Interviewer: The starting design is a nanobody against the alpha-ketoglutarate-dependent dioxygenase AlkB from Bacteroidota.

The target: MPERRNILPKDGEVYYLPDFFSKQESEKLFAVLLNEIEWQQDEVMMFGKRIVTQRRMAWYGDENKPYRYSGILRTPKPWTRTLLEIQHLVNSTFQTSLNACLMNLYRNGEEGMGWHSDDEPELGKQPIIVSLSLGAERAFDFKHKDSGDKQRIYLETGSLLLMKGATQKHWKHALPKSKKVLDPRINLTFREIQNG

The nanobody: QVQLQESGGGLVQAGGSLRLSCAASEHHDNKPNVGWFRQAPGKEREFVAAINLLLESTYYADSVKGRFTISRDNAKRTQYLQMSSLKPEDTAVYYCAAELYMYTRGGTIAIYYWGQGTQVTVSS

Folding the sequences together gives this model.
């Protein structure tokens, strides 16, 4: 287990690992995944209506592990060779059993993610979440649900963010929009889908 | 329990503008959508506009596109409806709404919260 300073002052565990992949490796992975992944426009339910958004996403994972996200049941695509290699490396590094990967493509800084927690029931009570960042560096914010304490980090290309413990119970996170970021970012969020 | 309180309704002449506000009494982590509906006399309540809090995506009814803008101040738990180029047919009681998902063993269900409504009257 890599030893790193916990970014959160309380009620959770978040660790930032820069340079998990080198800059060169990260550029190669970005190019491969941009072309290999079957990117789809994201969909959300809004007051009973299914709305297609401009954000591109993809869901990959172990066979027959459906997952509900934004009110919509999603069926994962089978791992690609590239994704499987990353998944094995992450699981080996952290001694985890992550079996699914939510992918988001942010075309530039005008695309982001509002405050939320990764607390869907399929993830269990204290999920272990590993997020790989590729491409443009982005700010990433945490806010404590009760105290309002805030933490900001910058997600560099090739970095991993490990979230575990009580983090999703007590904290929200967000990817704020920025007019200054002009280049795209790919995020791979590995998680373990529980069988019920 | 979420309580929603609208303000900003009133009388305005056609072509005018009005801004509605809606404040929530509590914050809930599973409240993914907030929006506005309206109900004119003798008609069914109809959708006006919504914003998804996770993706910050907006959606508008065709009848208000280009004239109305929904926005959200998450720190104040307040959504706004900026209404411009108002027409007499925009006359209605406007309701603030929130949609939450509750995850159950049998799946996901949607829970809806509604405000009391605020009257908007557009005179010709």
């Amino acid at each position: 287990m890599p030893e790193r300073r916990n970014i959160l002052p309380k009620d959770g565990e978040v660790y930032y690992l820069p340079d998990f992949f080198s800059k060169q490796e990260s550029e190669k992975l970005f190019a491969v995944l941009l072309n290999e992944i079957e990117w789809q426009q994201d969909e959300v339910m809004m007051f009973g209506k299914r709305i297609v958004t401009q954000r591109r996403m993809a869901w990959y994972g172990d066979e027959n592990k459906p997952y509900r996200y934004s009110g919509i049941l999603r069926t994962p695509k089978p791992w690609t060779r590239t994704l499987l290699e990353i998944q094995h490396l992450v699981n080996s590094t952290f001694q985890t059993s992550l079996n699914a990967c939510l992918m988001n493509l942010y075309r530039n800084g005008e695309e982001g993610m509002g405050w939320h927690s990764d607390d869907e029931p399929e993830l269990g009570k204290q999920p272990i979440i590993v997020s790989l960042s590729l491409g443009a560096e982005r700010a990433f914010d945490f806010k404590h649900k009760d105290s309002g304490d805030k933490q900001r980090i910058y997600l560099e290309t090739g970095s991993l963010l490990l979230m575990k413990g009580a983090t999703q119970k007590h904290w929200k996170h967000a990817l704020p929009k920025s007019k200054k970021v002009l280049d795209p970012r790919i995020n791979l969020t590995f998680r373990e889908i529980q069988n019920g | 329990q979420v309580q929603l309180q609208e303000s900003g309704g009133g009388l305005v002449q056609a072509g005018g503008s009005l801004r509605l506000s809606c404040a929530a009494s509590e914050h809930h982590d599973n409240k993914p959508n907030v929006g506005w509906f309206r109900q004119a006399p003798g008609k069914e309540r109809e959708f006006v506009a919504a914003i998804n809090l996770l993706l910050e995506s907006t959606y508008y009814a065709d009848s208000v596109k280009g004239r109305f803008t929904i926005s959200r101040d998450n720190a104040k738990r307040t959504q706004y409806l900026q209404m411009s180029s108002l027409k007499p047919e925009d006359t209605a009681v406007y309701y603030c709404a929130a949609e939450l998902y509750m995850y159950t063993r049998g799946g996901t269900i949607a829970i809806y919260y509604w405000g009391q409504g605020t009257q908007v009257t557009v005179s010709s």

How does it sit?

Designer: Every structure and binding outcome here is computed, not measured. Numbering is sequential along each chain, with no antibody scheme. Binder residues N33, F37, A50, A97, E99 and Y112 gather around the target's loop residue F47. CDR2 lies against target V44, M46, M113 and H116, CDR1 meets target K145 and K172, and CDR3 reaches target R68 and P121.

Interviewer: In CDR2, L55 rests on target D42, V44, R55 and M113. Does the substitution L55F help or hurt?

Designer: Neither, by prediction, so the starting design remains the running best. The ring trades target D42 for Y69, while binder E56 stops packing on target K177. This spot seems to accept either hydrophobic side chain.

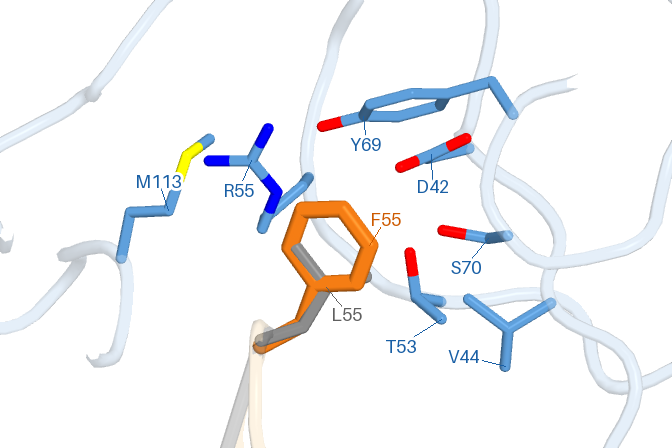
L55F beside target V44, R55, Y69 and M113, with the old side chain gray, the new one orange and target residues blue. Each close-up shows one of several predicted models, with close polar atoms joined by dashes; only those that persist from model to model count as bonds in the text.

Interviewer: Its neighbor E56 forms a salt bridge with target K177. What does E56K do to binding?

Designer: It sharply weakens predicted binding, and no reliable pose emerges. The likely cause is that an attractive charge pair becomes two lysines that repel each other.

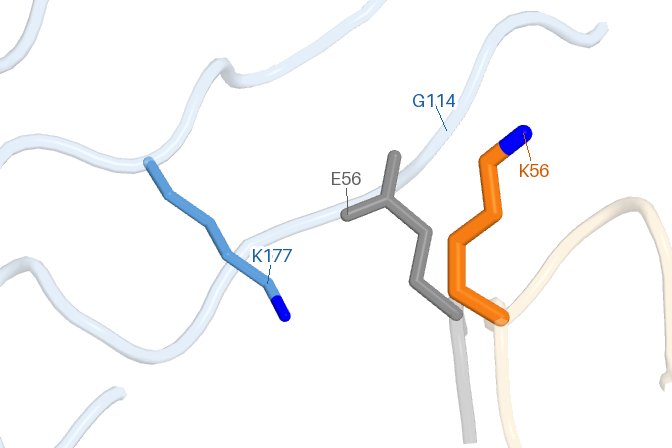
E56K with target G114 and K177.

Interviewer: D29 in CDR1 pairs with target K145 and K172, and E99 in CDR3 lies against target F47, hydrogen bonding to its backbone. Where does a D29W, E99W variant stand relative to the running best?

Designer: Far behind in the prediction, with no dependable placement. Tryptophan cannot form those salt bridges and may crowd target F47, but either substitution could be responsible.

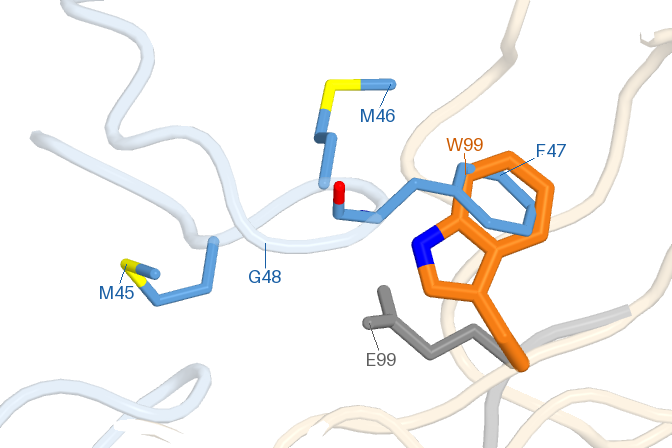
E99W, laid onto the earlier design's pose, with target M45, M46, F47 and G48.

Interviewer: V34 in CDR1 grazes target F47, while Y101 in CDR3 touches target G71 and hydrogen bonds to the M45 backbone. Do V34I and Y101F help or hurt?

Designer: They help predicted binding, and this becomes the running best. I34 still only grazes. F101 gives up the hydrogen bond but packs on target M45, S70 and G71, suggesting that a plain aromatic ring suits this patch. Binder Y103 gains a hydrogen bond to the target's S70 backbone and N74 meets target W115, though binder D29 nears the like-charged target D119. The credit belongs to the pair.

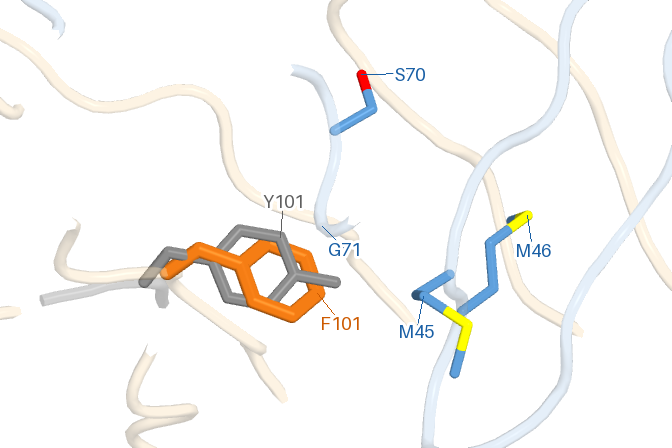
Y101F with target M45, S70 and G71.

Interviewer: N33 in CDR1 hydrogen bonds to the target's M45 backbone and touches M46 and F47. L54 in CDR2 rests on target Y69, M113 and H116, with a backbone bond to G114. What do N33G and L54Q do?

Designer: They weaken predicted binding. Q54 keeps leucine's contacts and adds a hydrogen bond to target Y69, but G33 only skims target F47. Losing the asparagine's grip is a plausible cause, though contacts also slip at binder L55, E56 and T104.

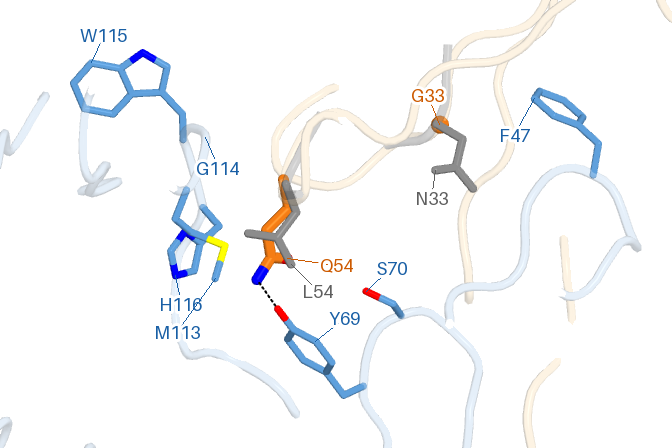
L54Q and N33G with target F47, Y69, M113 and H116.

Interviewer: H28 in CDR1 has no lasting contact, and G107 in CDR3 bonds through its backbone to target R68. Where does H28L with G107S stand?

Designer: Ahead in predicted binding, so both are carried forward. L28 brushes target K172, S107 keeps the backbone bond, and binder D29 loses its salt bridge to target K145. These contacts don't explain the gain.

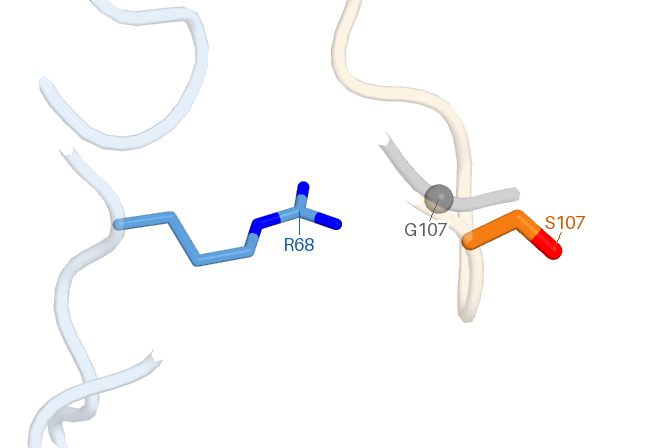
G107S with target R68.

Interviewer: In CDR2, N52 lies against target V44 and M46, and S57 against target T53. Do N52S and S57M help or hurt?

Designer: They are predicted to hurt badly. M57 adds target I51, but the shorter S52 loses target V44. Binder E56 exchanges its salt bridge with target K177 for a backbone bond, and CDR3 loses contacts too. The pair may shift how the whole nanobody sits.

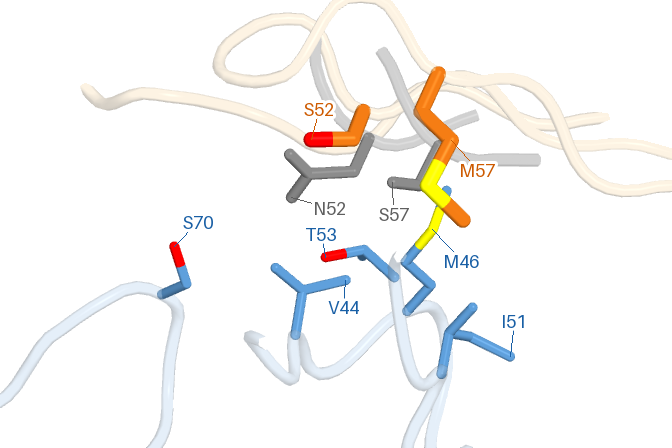
S57M and N52S with target V44, M46, I51 and T53.

Interviewer: D29 now just brushes target K172. Y103 in CDR3 packs on target R68 and P121 and hydrogen bonds to the S70 and G71 backbone. What do D29A and Y103H do?

Designer: Predicted binding falls steeply. A29 makes no lasting contact. H103 keeps the packing but loses the hydrogen bonds, and binder T104 and S107 let go of target R68. Histidine may be too short to stand in for tyrosine, though D29A could contribute.

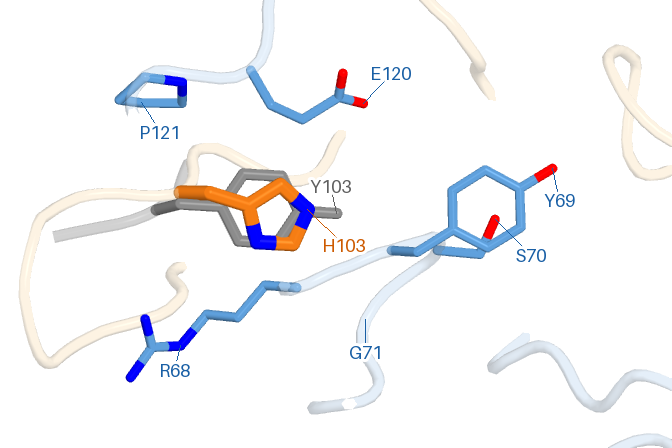
Y103H with target R68, S70, G71 and P121.

Interviewer: Another variant combines Y103S, at that same tyrosine, with I34P, where isoleucine grazes target F47. Where does it stand?

Designer: Far behind, as modelled, without a trustworthy pose. Serine lacks tyrosine's ring and reach, and proline removes a backbone NH and could distort the base of CDR1. Their effects can't be separated.

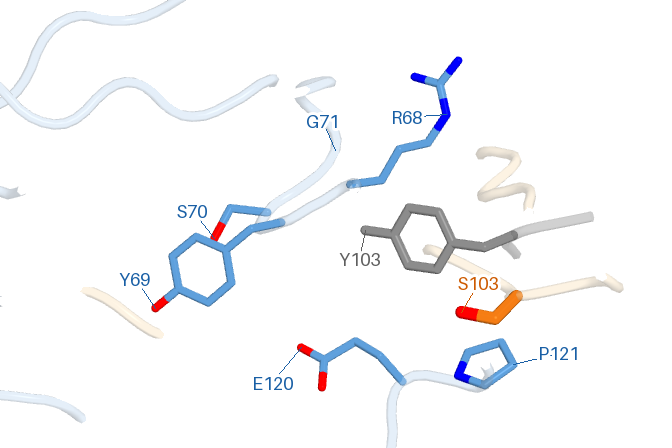
Y103S with target R68, S70, G71 and P121.

Interviewer: G35 in CDR1 skims target F47. L54 currently rests on target M113 and H116, keeping its backbone bond to G114. Do G35R and L54F help or hurt?

Designer: They hurt predicted binding severely, and the complex cannot be placed with confidence. Arginine may intrude on the space around target F47, or phenylalanine may fit leucine's site poorly.

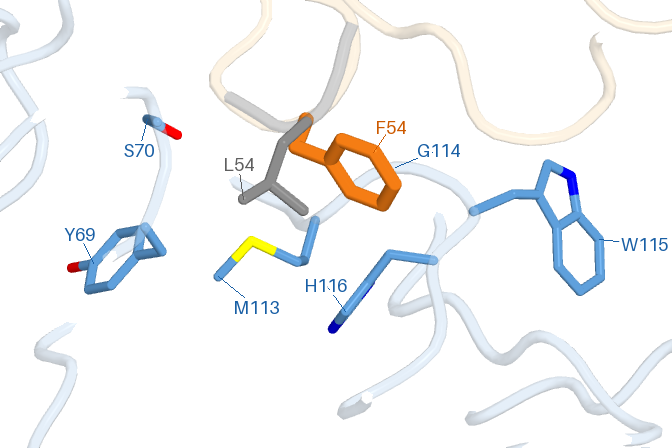
L54F, laid onto the earlier design's pose, with target M113, G114 and H116.

Interviewer: T108 in CDR3 lightly touches target R68 and G71. What does T108I do to binding?

Designer: It weakens predicted binding, even though isoleucine packs on target R68, G71, I72 and L73. The contacts don't account for that. Perhaps a small polar residue suits this edge, and extra packing alone is no guarantee.

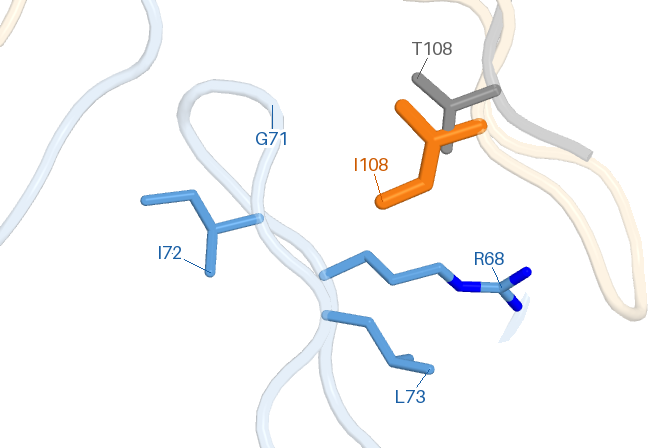
T108I with target R68, G71, I72 and L73.

Interviewer: N30 in CDR1 makes glancing contact with target D119. Where does N30G stand?

Designer: Ahead by prediction, making it the running best. Glycine has no steady contact itself, but binder D29 regains its salt bridge with target K145, binder K31 packs on target Y69, and binder Y103 on target E120. Glycine's backbone freedom probably lets the loop settle more favorably.

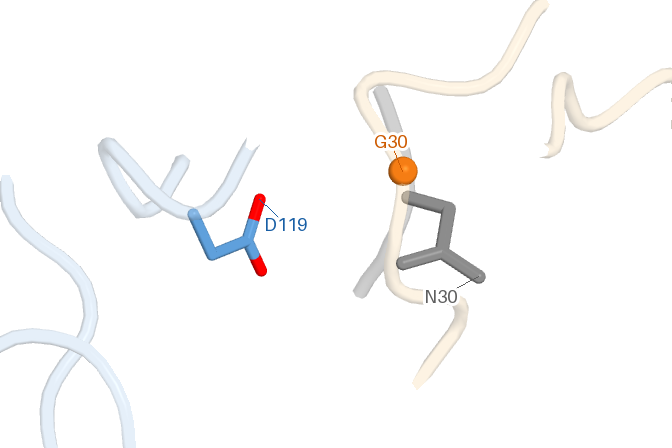
N30G with target D119.

Interviewer: N33 still holds the target's M45 backbone, M46 and F47. Y103 now packs on target R68, Y69, E120 and P121, alongside its bonds to S70 and G71. Do N33D and Y103R help or hurt?

Designer: They hurt greatly in the prediction. D33 keeps the packing but loses the hydrogen bond, perhaps because aspartate has no side-chain donor. R103 finds a salt bridge with target E122, yet gives up tyrosine's contacts and brings positive charge near target R68. Either could matter, and CDR1 loses other contacts as well.

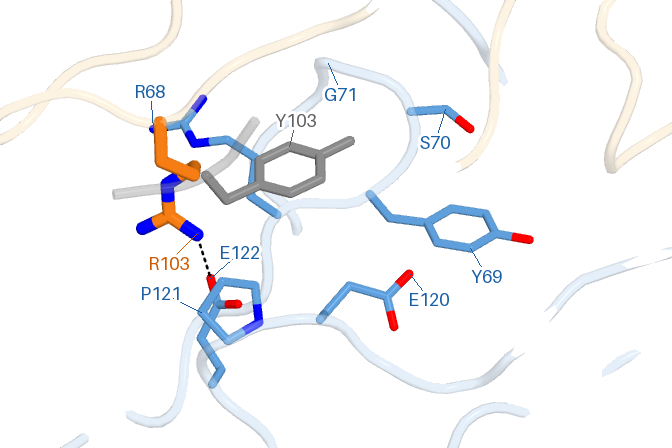
Y103R with target R68, E120, P121 and E122.

Interviewer: What do Y103I, at that same site, and Y112M do, given that Y112 in CDR3 lies against target F47?

Designer: They greatly weaken predicted binding. M112 still touches target F47. I103 keeps only target R68 and P121, and binder T104 and S107 lose their backbone bonds to R68. Hydrophobic bulk without a hydroxyl seems insufficient at 103, although losing the ring at 112 may also count.

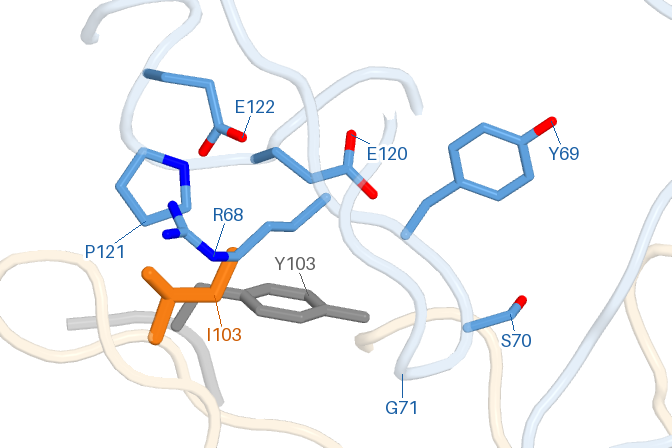
Y103I with target R68, S70, G71 and P121.

Interviewer: K31 in CDR1 packs on target Y69 and H116, hydrogen bonds to the S117 backbone and forms a salt bridge with E120. Where does K31I stand?

Designer: Far behind in predicted binding. Isoleucine makes no lasting contact, and binder D29 loses its bridge to target K145. Lysine's length and charge apparently anchor CDR1 at this acidic target loop.

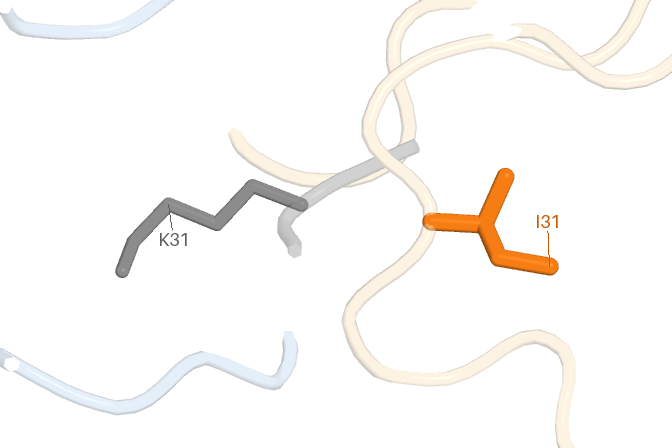
K31I, with the old binder laid onto the new pose and no target residue close enough to draw.

Interviewer: Does K31I help or hurt when paired with I109T, at a CDR3 position with no steady target contact?

Designer: The pair hurts predicted binding, though less than K31I alone. Neither new residue engages the target, and the same CDR1 contacts disappear. The contacts offer no reason for the smaller drop.

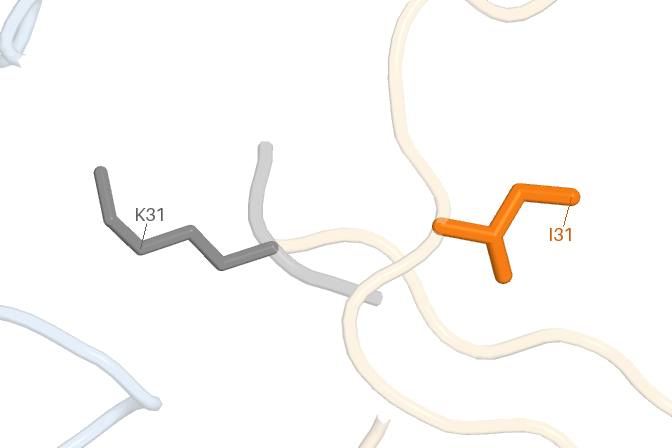
K31I from the paired variant, with the old binder laid onto the new pose and no target residue near enough to show.

Interviewer: A50 in CDR2 packs on target F47, as does N33, with its bond to the M45 backbone. What do N33V and A50F do?

Designer: Predicted binding drops sharply, and no convincing pose is found. Valine cannot make asparagine's hydrogen bond, and phenylalanine may fill the room that target F47 needs. Neither is isolated here.

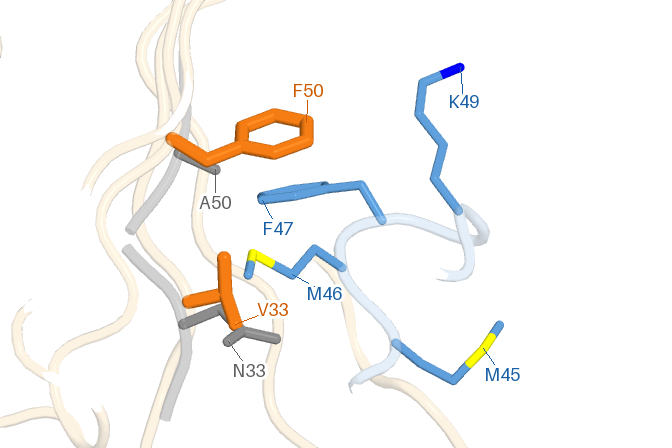
N33V and A50F with target M45, M46, F47 and K49.

Interviewer: Which design is best overall?

Designer: The one carrying H28L, N30G, V34I, Y101F and G107S. It is predicted to bind far better than the start, with a confidently modelled interface.

Its sequence: QVQLQESGGGLVQAGGSLRLSCAASEHLDGKPNIGWFRQAPGKEREFVAAINLLLESTYYADSVKGRFTISRDNAKRTQYLQMSSLKPEDTAVYYCAAELFMYTRGSTIAIYYWGQGTQVTVSS

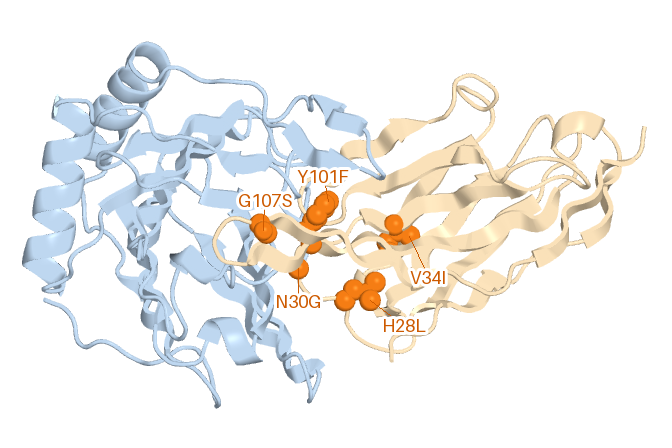
The whole final complex, with the target pale blue, the binder pale orange and side chains that differ from the start as orange spheres.

Interviewer: What does this target want from a binder?

Designer: The predictions favor a cradle for target F47, built from binder N33, F37, A50, A97, E99 and Y112, with small residues at 35 and 50 and asparagine at 33 bonding to the target's M45 backbone. In CDR2 they favor leucine at 54, and leucine or phenylalanine at 55, against target M113. In CDR3 they favor phenylalanine at 101 and tyrosine at 103, whose ring packs while its hydroxyl reaches the target's S70 and G71 backbone. Much of that evidence comes from paired substitutions.

Single substitutions give clearer support to lysine at binder 31 facing target E120, glutamate at 56 facing target K177, and flexible glycine at 30. The predictions argue against removing or reversing those charges and against isoleucine at 108, and, less directly, against replacing binder Y103 or crowding target F47.